The target was an archaeal NusA-like transcription termination signal-binding factor.

Target sequence: MEITGEDLKLINLFESVTGVIPSDMEAVEDGIVFLVDEANLGKAIGKKGANIQKLRTKLRKNVLVSKDGDDPEEFIRGFFNNIDILSFEIREAPGQKVAFIAVPDTQRGIAIGRAGIRVKAAKAFLKKKFGTDLMLKTRRVG

Starting antibody Fv, numbered sequentially along each chain: VH: QITLKESGPTLVKPTQTLTLTCTFSGFSLSDAEVALSWIRQPPGKALEWLALIEFYYDNDNNPSLKSRLTVTKDTSKNQVVLTMTNMDPVDTATYYCARSYYFWGFDYWGQGTLVTVSS VL: DIQMTQSPSSLSTSVGDRVTITCRASQGIYFNLAWYQQKPGKAPKLLIYEASFLQSGVASRFSGSGSGTDFTFTISSLQPEDVATYFCQQYYSDPWTFGQGTKLEIK

In silico complex, binder last:
Amino acid sequence: MEITGEDLKLINLFESVTGVIPSDMEAVEDGIVFLVDEANLGKAIGKKGANIQKLRTKLRKNVLVSKDGDDPEEFIRGFFNNIDILSFEIREAPGQKVAFIAVPDTQRGIAIGRAGIRVKAAKAFLKKKFGTDLMLKTRRVG
Amino acid sequence: QITLKESGPTLVKPTQTLTLTCTFSGFSLSDAEVALSWIRQPPGKALEWLALIEFYYDNDNNPSLKSRLTVTKDTSKNQVVLTMTNMDPVDTATYYCARSYYFWGFDYWGQGTLVTVSS
Amino acid sequence: DIQMTQSPSSLSTSVGDRVTITCRASQGIYFNLAWYQQKPGKAPKLLIYEASFLQSGVASRFSGSGSGTDFTFTISSLQPEDVATYFCQQYYSDPWTFGQGTKLEIK
């Protein structure tokens, strides 16, 4: 993880509010996503989401916390745990590794997130952590 | 895929204890991003949040009712139980269990069960 | 407790009309607000969360806006199946509270 002075300030604020040191973070337009180990996810979120609400107030930005993962599929399924992942496939070509995920068309809005924060962060994390691009597809359900 | 269903008595006498069970499927309460709540709606009136169950923290009850409410979970059966003591006719309502993801409102609800408290 | 006050309490309008319902919080809740639809005898259905984000599977004619204390819910073109009671809910502060509802009917 490449750490800037601004990143260090955000990590320190996150720790001071939650008592958890994040394993990774990505600041995207209008939002910040922190990753934590699964064992710390509840502590980072706080009772009734109180820690996340405090972070949003202090930062004046949307804040998300999600589980970290050790491989692309584990990460994606943990990161998008509120939607149905209908399929997950990694395709490799020379110089390019792409994860294709399919979600129900009725769940596209959840996958993208407010102001695109969730999908933008997922793309950034996958690229940074696994050298893998992300392509999100929808499938008609019902 | 995600479902919730309330079960229990539909008629209770004043002073008795109400016990309602929410049976759910398609998600786990061991997921820290998910919580369940009990919510009631008296006929023709606004919804009232009663209690919350989540994985990491003790249950949280609406302060106005906290001395009367007990909420427990049975993770092996995917069930959450509401116990409400000293029932009164004003407690007549449809009782719902509902799920929240990341505490962003209630995205899945049970069908509700009408509980009538008659004197 | 944060009081959620809706306006109007009831509304009668025509198919195809634009419908606007407001919700006011007694203190600031940022964007921690949800909108629900409830038809008689049915459980509430989440339409909008975080003030403006459309829940999965909800028709695009529904929308929400606002932050702080003043929030607006809009149906861009009323359909017959939209006859219901609509209400807001804050999830910023304990206890979580609901608006009293707005009953929507067709003339």
């Amino acid at each position: 993880m490449e750490i800037t002075g601004e990143d260090l300030k955000l990590i320190n604020l996150f720790e001071s509010v939650t008592g958890v040191i994040p394993s990774d973070m990505e600041a995207v337009e209008d939002g910040i996503v922190f990753l934590v180990d699964e064992a710390n996810l509840g502590k980072a979120i706080g009772k009734k989401g109180a820690n996340i609400q405090k972070l949003r107030t202090k930062l004046r930005k949307n804040v998300l916390v999600s589980k970290d993962g050790d491989d692309p599929e584990e990460f994606i399924r943990g990161f998008f745990n509120n939607i149905d992942i209908l399929s997950f496939e990694i395709r490799e070509a020379p110089g390019q590794k792409v994860a294709f995920i399919a979600v129900p068309d009725t769940q596209r809005g959840i996958a993208i997130g407010r102001a695109g924060i969730r999908v933008k962060a997922a793309k950034a994390f996958l690229k940074k952590k696994f050298g893998t691009d992300l392509m999100l597809k929808t499938r008609r359900v019902g | 895929q995600i479902t919730l269903k309330e079960s229990g008595p539909t008629l209770v006498k004043p002073t008795q204890t109400l016990t309602l069970t929410c049976t759910f499927s398609g998600f786990s309460l061991s997921d820290a991003e998910v919580a369940l709540s009990w919510i009631r709606q008296p006929p023709g009136k606004a919804l009232e949040w009663l209690a919350l169950i989540e994985f990491y923290y003790d249950n949280d009850n609406n302060p106005s009712l906290k001395s009367r409410l007990t909420v427990t979970k049975d993770t092996s059966k995917n069930q959450v139980v509401l116990t409400m003591t000293n029932m009164d006719p004003v407690d007549t309502a449809t009782y719902y269990c509902a799920r929240s993801y990341y505490f962003w409102g209630f995205d899945y609800w049970g069908q509700g069960t009408l509980v009538t408290v008659s004197s | 407790d944060i009081q959620m006050t809706q306006s109007p309490s009831s509304l009668s309008t025509s198919v195809g009309d634009r419908v606007t319902i407001t919700c006011r919080a007694s203190q600031g809740i940022y964007f921690n607000l949800a909108w629900y639809q409830q038809k008689p005898g049915k459980a509430p259905k989440l339409l909008i969360y975080e003030a403006s984000f459309l829940q999965s599977g909800v028709a695009s004619r529904f929308s929400g806006s606002g932050s702080g204390t003043d929030f607006t819910f809009t149906i861009s073109s009323l359909q017959p199946e939209d006859v219901a009671t609509y209400f807001c809910q804050q999830y910023y502060s304990d206890p979580w509270t609901f608006g009293q509802g707005t009953k929507l009917e067709i003339k």

All structures and binding outcomes described here were predicted by computation, and none was measured in a laboratory.

The first design made the substitution light F31->I in CDR-L1, where the starting antibody had no reliable pose to show contacts. It ranked worse, and the start remained the working design. The variant had no reliable pose either, so contacts could not explain the result.

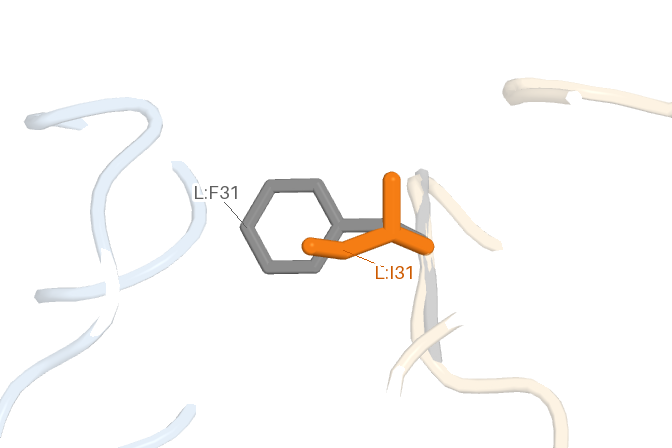
Light F31->I, with the old side chain gray and the new one orange; target residues, blue in close-ups, are too distant to appear here. Each close-up shows one of several predicted models, with close polar atoms joined by dashes; the text goes by what most predictions agree on, which may be fewer bonds.

Light F53->M changed a CDR-L2 residue whose contacts were likewise unknown. This ranked far better and became the working design. The antibody now had a defined pose, with the methionine against target G113 and R114. A flexible side chain may have fitted that loop more easily than a rigid ring.

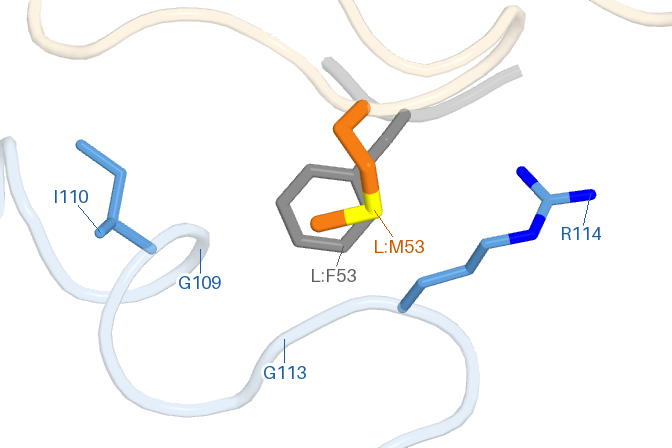
Light F53->M beside target G109, I110, G113 and R114.

In CDR-H3, heavy Y102->W replaced a tyrosine that lay against target I45 and hydrogen-bonded to the backbone of target V65. The design ranked far worse and was dropped. It could no longer be placed with confidence, perhaps because tryptophan is bulkier and lacks the tyrosine hydroxyl.

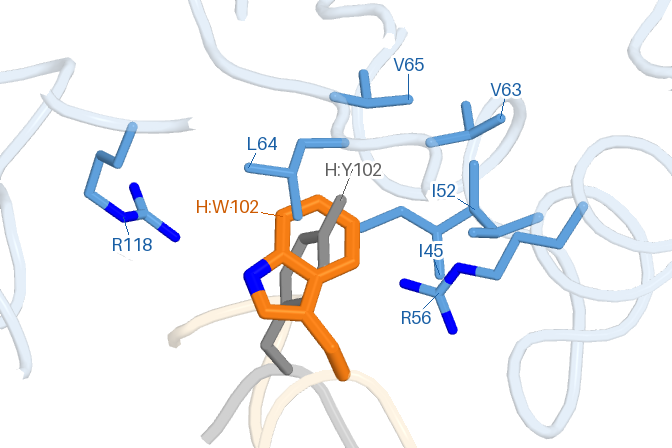
Heavy Y102->W among target I45, I52, L64 and V65.

Heavy E54->Y and Y56->V came together in CDR-H2, where the glutamate had hydrogen-bonded to the target K48 backbone and the tyrosine had touched target G42. The pair ranked worse and was not kept. Heavy Y54 leaned on target K47, heavy V56 found no lasting partner, and light Y30 left target T57. Losing either the backbone bond or the aromatic packing could have been responsible.

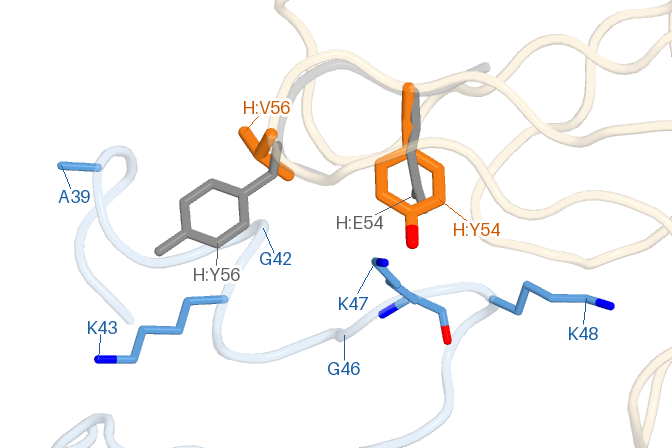
Heavy E54->Y and Y56->V near target G42, K43, K47 and K48.

The next design combined light S52->D in CDR-L2 with light Y92->M in CDR-L3. The serine had hydrogen-bonded to target R114, and the tyrosine had rested on target Q53. It ranked better, and both substitutions were carried forward. The aspartate formed a salt bridge with target R114, while the methionine only grazed target Q53 and T57. The charge pair plausibly outweighed hydrogen bonds lost to target T57 and T106, though neither substitution was tested alone.

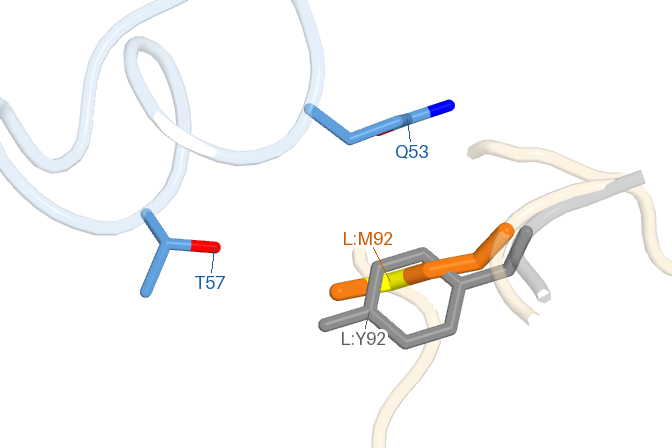
Light Y92->M beside target Q53 and T57.

Light F31->I returned, now with light D94->G in CDR-L3. The phenylalanine had touched target R56, N62 and R114, and the aspartate had made a salt bridge with target K48. Ranking better, this became the working design. Light I31 kept only the R114 contact, light G94 hydrogen-bonded to K48 through its backbone, and heavy F103 reached target Q53. Glycine may have let the loop settle, but the background had also changed since light F31->I was first tried, so the credit remained uncertain.

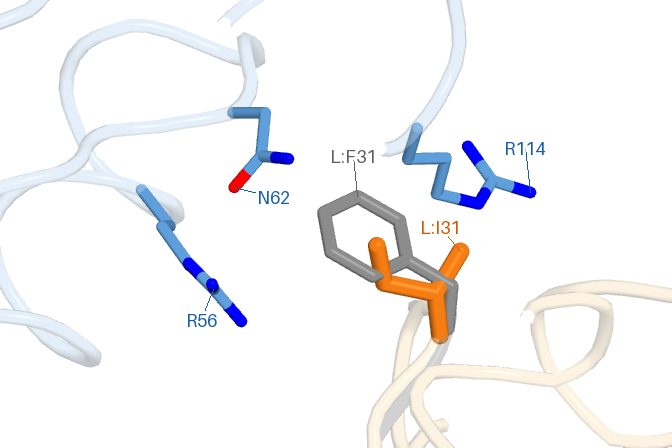
Light F31->I with target R56, N62 and R114.

Heavy L52->T and E54->K altered CDR-H2 residues that held target K48, the leucine by packing and the glutamate by a bond to its backbone. The result ranked far worse and was discarded. No dependable pose remained. A positive charge beside target K47 and K48 was probably unfavorable, and threonine offered less nonpolar surface.

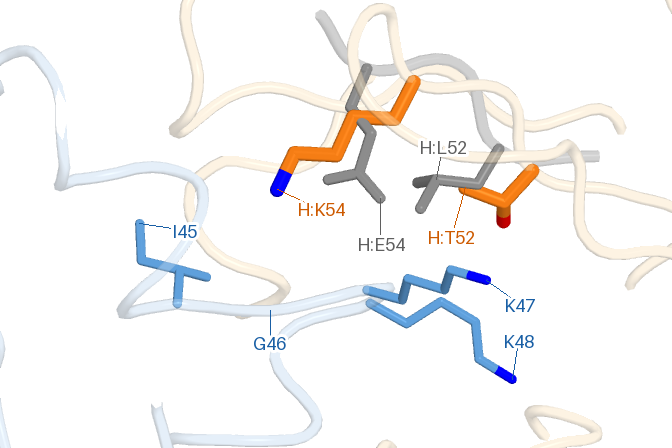
Heavy L52->T and E54->K near target I45, G46, K47 and K48.

Heavy E33->D in CDR-H1 was paired with heavy Y101->N in CDR-H3. The glutamate had touched target L41 and hydrogen-bonded to target N81, while the tyrosine had covered target N81 and N82. This design ranked far worse and was set aside. Both new residues made only glancing contact, and the bonds from heavy D31 to target N81 and from heavy Y102 to target V65 disappeared. The shorter side chains seemed to lack the necessary reach.

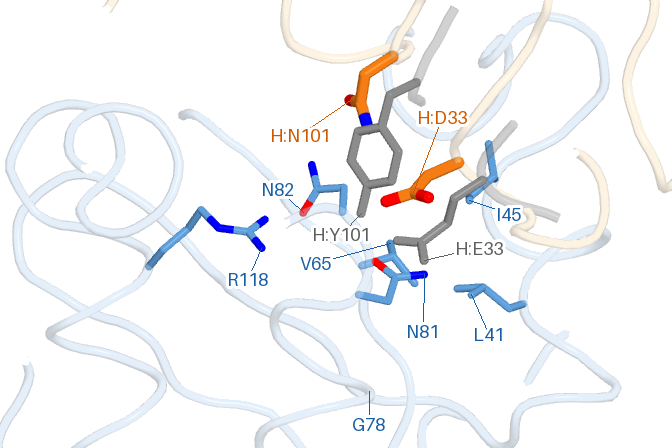
Heavy E33->D and Y101->N with target L41, I45, N81 and N82.

Back in CDR-H2, heavy F55->S and N59->P replaced a phenylalanine with no persistent target contact and an asparagine that brushed target K47. The design ranked better, and both entered the working design. The new residues touched no more than the old, and heavy Y57 lost a bond to the target G42 backbone. The contacts did not explain the gain, although proline may have stiffened the loop.

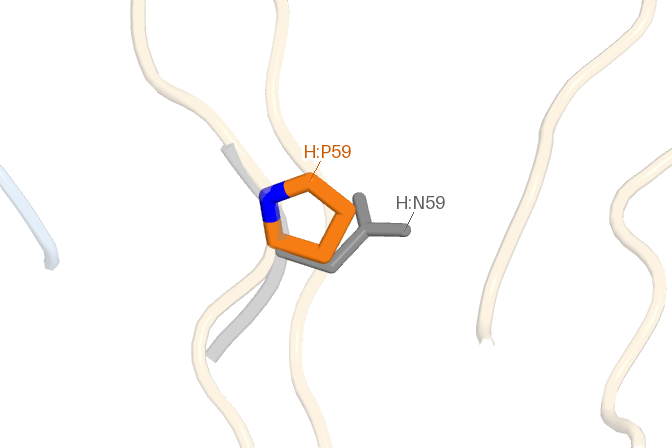
Heavy N59->P, with no target residue near enough to draw.

Light Y30->N in CDR-L1 and Y91->G in CDR-L3 removed rings that had lain on target R56 and skimmed target Q53, respectively. The ranking was about the same, so the working design stood. The asparagine made no stable contact, and light N32 lost its bond to target R56. New hydrogen bonds from the glycine backbone to target Q53 and from heavy Y101 to target R118 may have compensated.

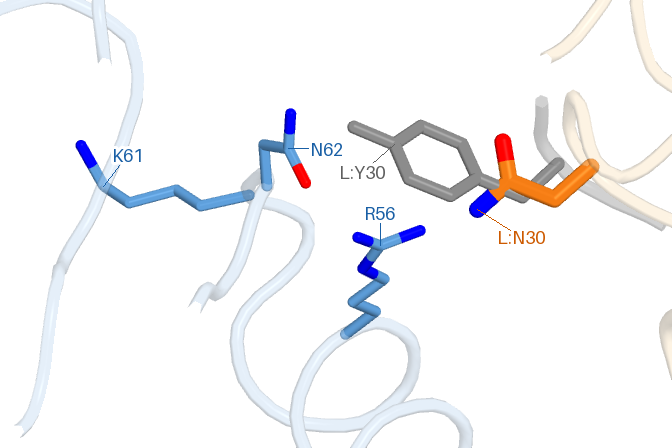
Light Y30->N near target R56, K61 and N62.

Heavy Y57->F in CDR-H2 accompanied heavy F103->L in CDR-H3. The tyrosine had bonded to the target K43 backbone and lain across target G46 and K47; the phenylalanine had touched target G49, I52 and R56. Together they ranked worse and were dropped. Heavy F57 kept the packing without the bond, and heavy L103 retained only target G49. The missing hydroxyl, the smaller leucine or both probably mattered.

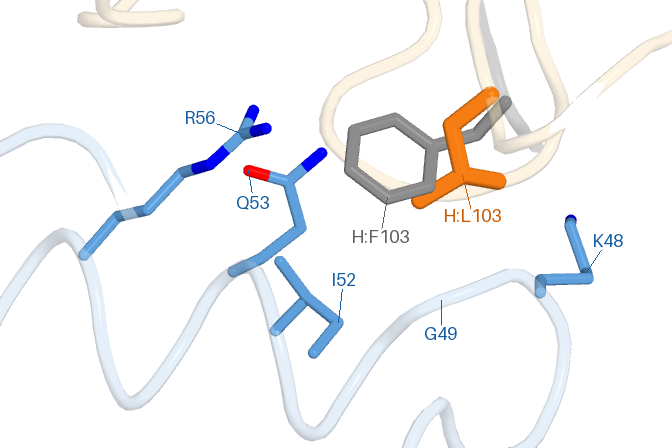
Heavy F103->L among target G49, I52, Q53 and R56.

Another design joined heavy Y56->K, at a residue touching target G42 and K43, with light M53->S, at one touching target G113 and R114. It ranked worse and was not adopted. The lysine kept the tyrosine's partners, but the serine scarcely reached target R114, and heavy D60 lost its salt bridge to target K47. Reduced packing at light 53 was a plausible cause, though it was not isolated.

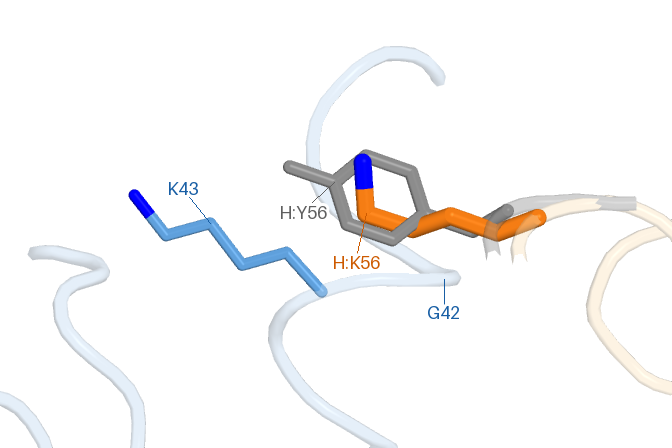
Heavy Y56->K beside target G42 and K43.

On its own, heavy D31->Y replaced a CDR-H1 aspartate that hydrogen-bonded to target N81. The variant ranked worse, so the aspartate stayed. The tyrosine did not consistently engage the target, although heavy Y101 picked up a bond to N81. A short polar side chain apparently suited this position better than a large ring.

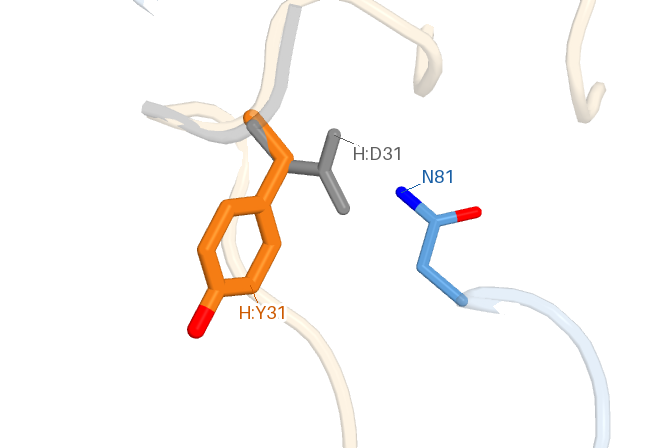
Heavy D31->Y next to target N81.

Heavy E54->L and light W96->D, the latter in CDR-L3, both bore on target K48, whose backbone had bonded to the glutamate and which had rested against the tryptophan. The combination ranked worse and was discarded. The leucine touched target K47 and the aspartate formed a salt bridge with K48, but heavy framework residue W49 lost its contact with that lysine. The charge pair seemingly could not replace the aromatic packing and backbone bond.

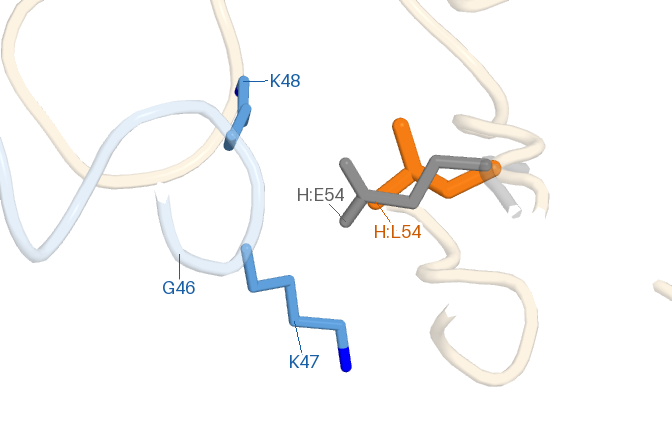
Heavy E54->L with target G46, K47 and K48.

Heavy E33->F and Y56->R changed the glutamate that met target L41 and N81 and the tyrosine that met target G42 and K43. This ranked about level with the working design, which was retained. The phenylalanine lay against target L41, I45 and N81, and the arginine kept the tyrosine's partners. Added packing may have offset lost polar contacts, including that of heavy D31 with target N81.

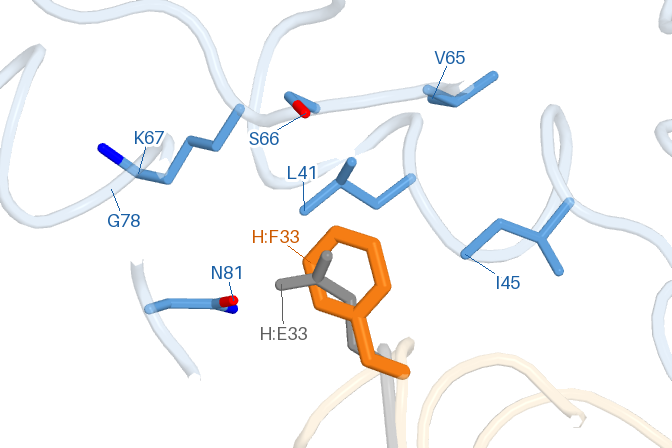
Heavy E33->F among target L41, I45, V65 and N81.

Heavy Y57->F was tried again, with light M92->K. The tyrosine had contacted target G46, K47 and the K43 backbone, and the methionine had sat against target Q53. The design ranked far worse and was not kept. Both replacements preserved their packing, but the bond to target K43 was gone, as were the contacts of light G94 with target K48 and heavy F103 with target R56. Extra positive charge near this basic surface may have compounded the loss of the hydroxyl.

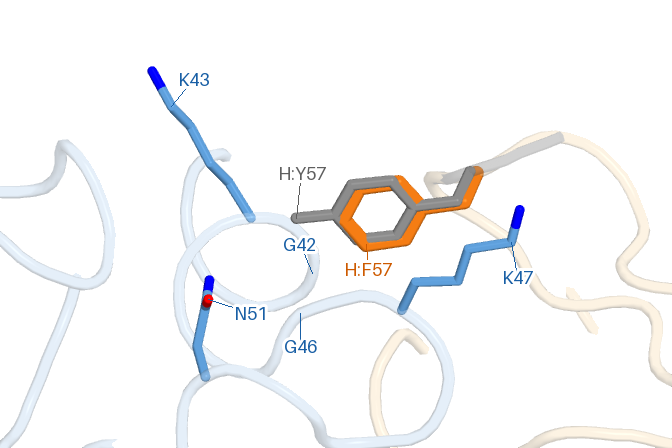
Heavy Y57->F near target G42, K43, G46 and K47.

Heavy F103->L was combined with light E50->L in CDR-L2. The phenylalanine had touched target G49, I52 and R56, while the glutamate had paired with target R56 and bonded through its backbone to target R114. This ranked far worse and was dropped. Heavy L103 touched target G49, I52 and Q53, and light L50 kept only the backbone bond. Neither now engaged target R56, which likely contributed to the fall.

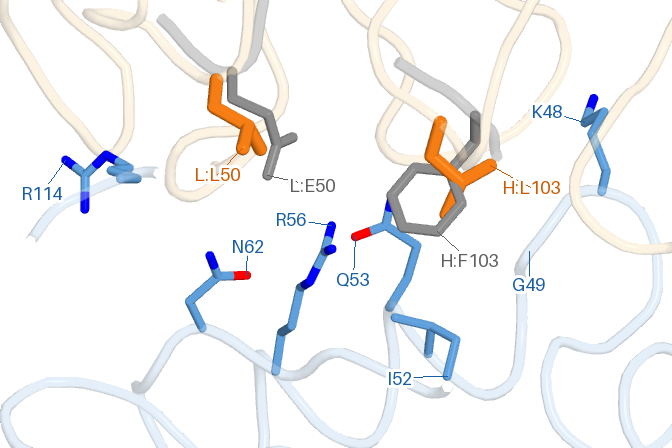
Heavy F103->L and light E50->L with target G49, I52, Q53, R56 and R114.

The best design overall carried heavy F55->S and N59->P with light F31->I, S52->D, F53->M, Y92->M and D94->G. It ranked far better than the start and had a confidently predicted interface.

Final sequence: VH: QITLKESGPTLVKPTQTLTLTCTFSGFSLSDAEVALSWIRQPPGKALEWLALIESYYDPDNNPSLKSRLTVTKDTSKNQVVLTMTNMDPVDTATYYCARSYYFWGFDYWGQGTLVTVSS VL: DIQMTQSPSSLSTSVGDRVTITCRASQGIYINLAWYQQKPGKAPKLLIYEADMLQSGVASRFSGSGSGTDFTFTISSLQPEDVATYFCQQYMSGPWTFGQGTKLEIK

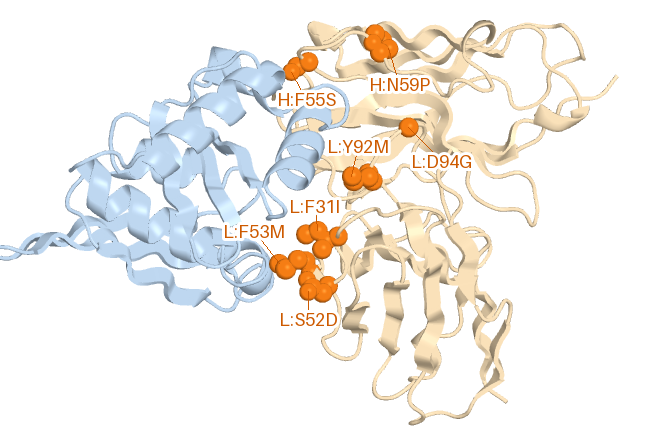
The final complex, with the target pale blue, the binder pale orange and side chains that differ from the start as orange spheres.

The predictions favored acidic side chains facing the target's basic residues, with nonpolar packing alongside. Target K47 and K48 were held by heavy E54 and D60, supported by heavy W49, heavy L52 and light W96. Target R56 was met by light E50 and heavy F103, and target R114 by light D52 and the flexible light M53, the clearest single gain. Tyrosines able to bond to the target backbone were preferred at heavy 57 and 102. Around target N81, the models favored aspartate at heavy 31 and side chains with enough reach at heavy 33 and 101.

The changes to avoid, on these predictions, were tryptophan at heavy 102, lysine at heavy 54 or light 92, loss of the acids at heavy 54 and light 50, and smaller residues at the main packing positions. Much of that evidence came from paired substitutions, so it applied more firmly to the combinations than to any single residue.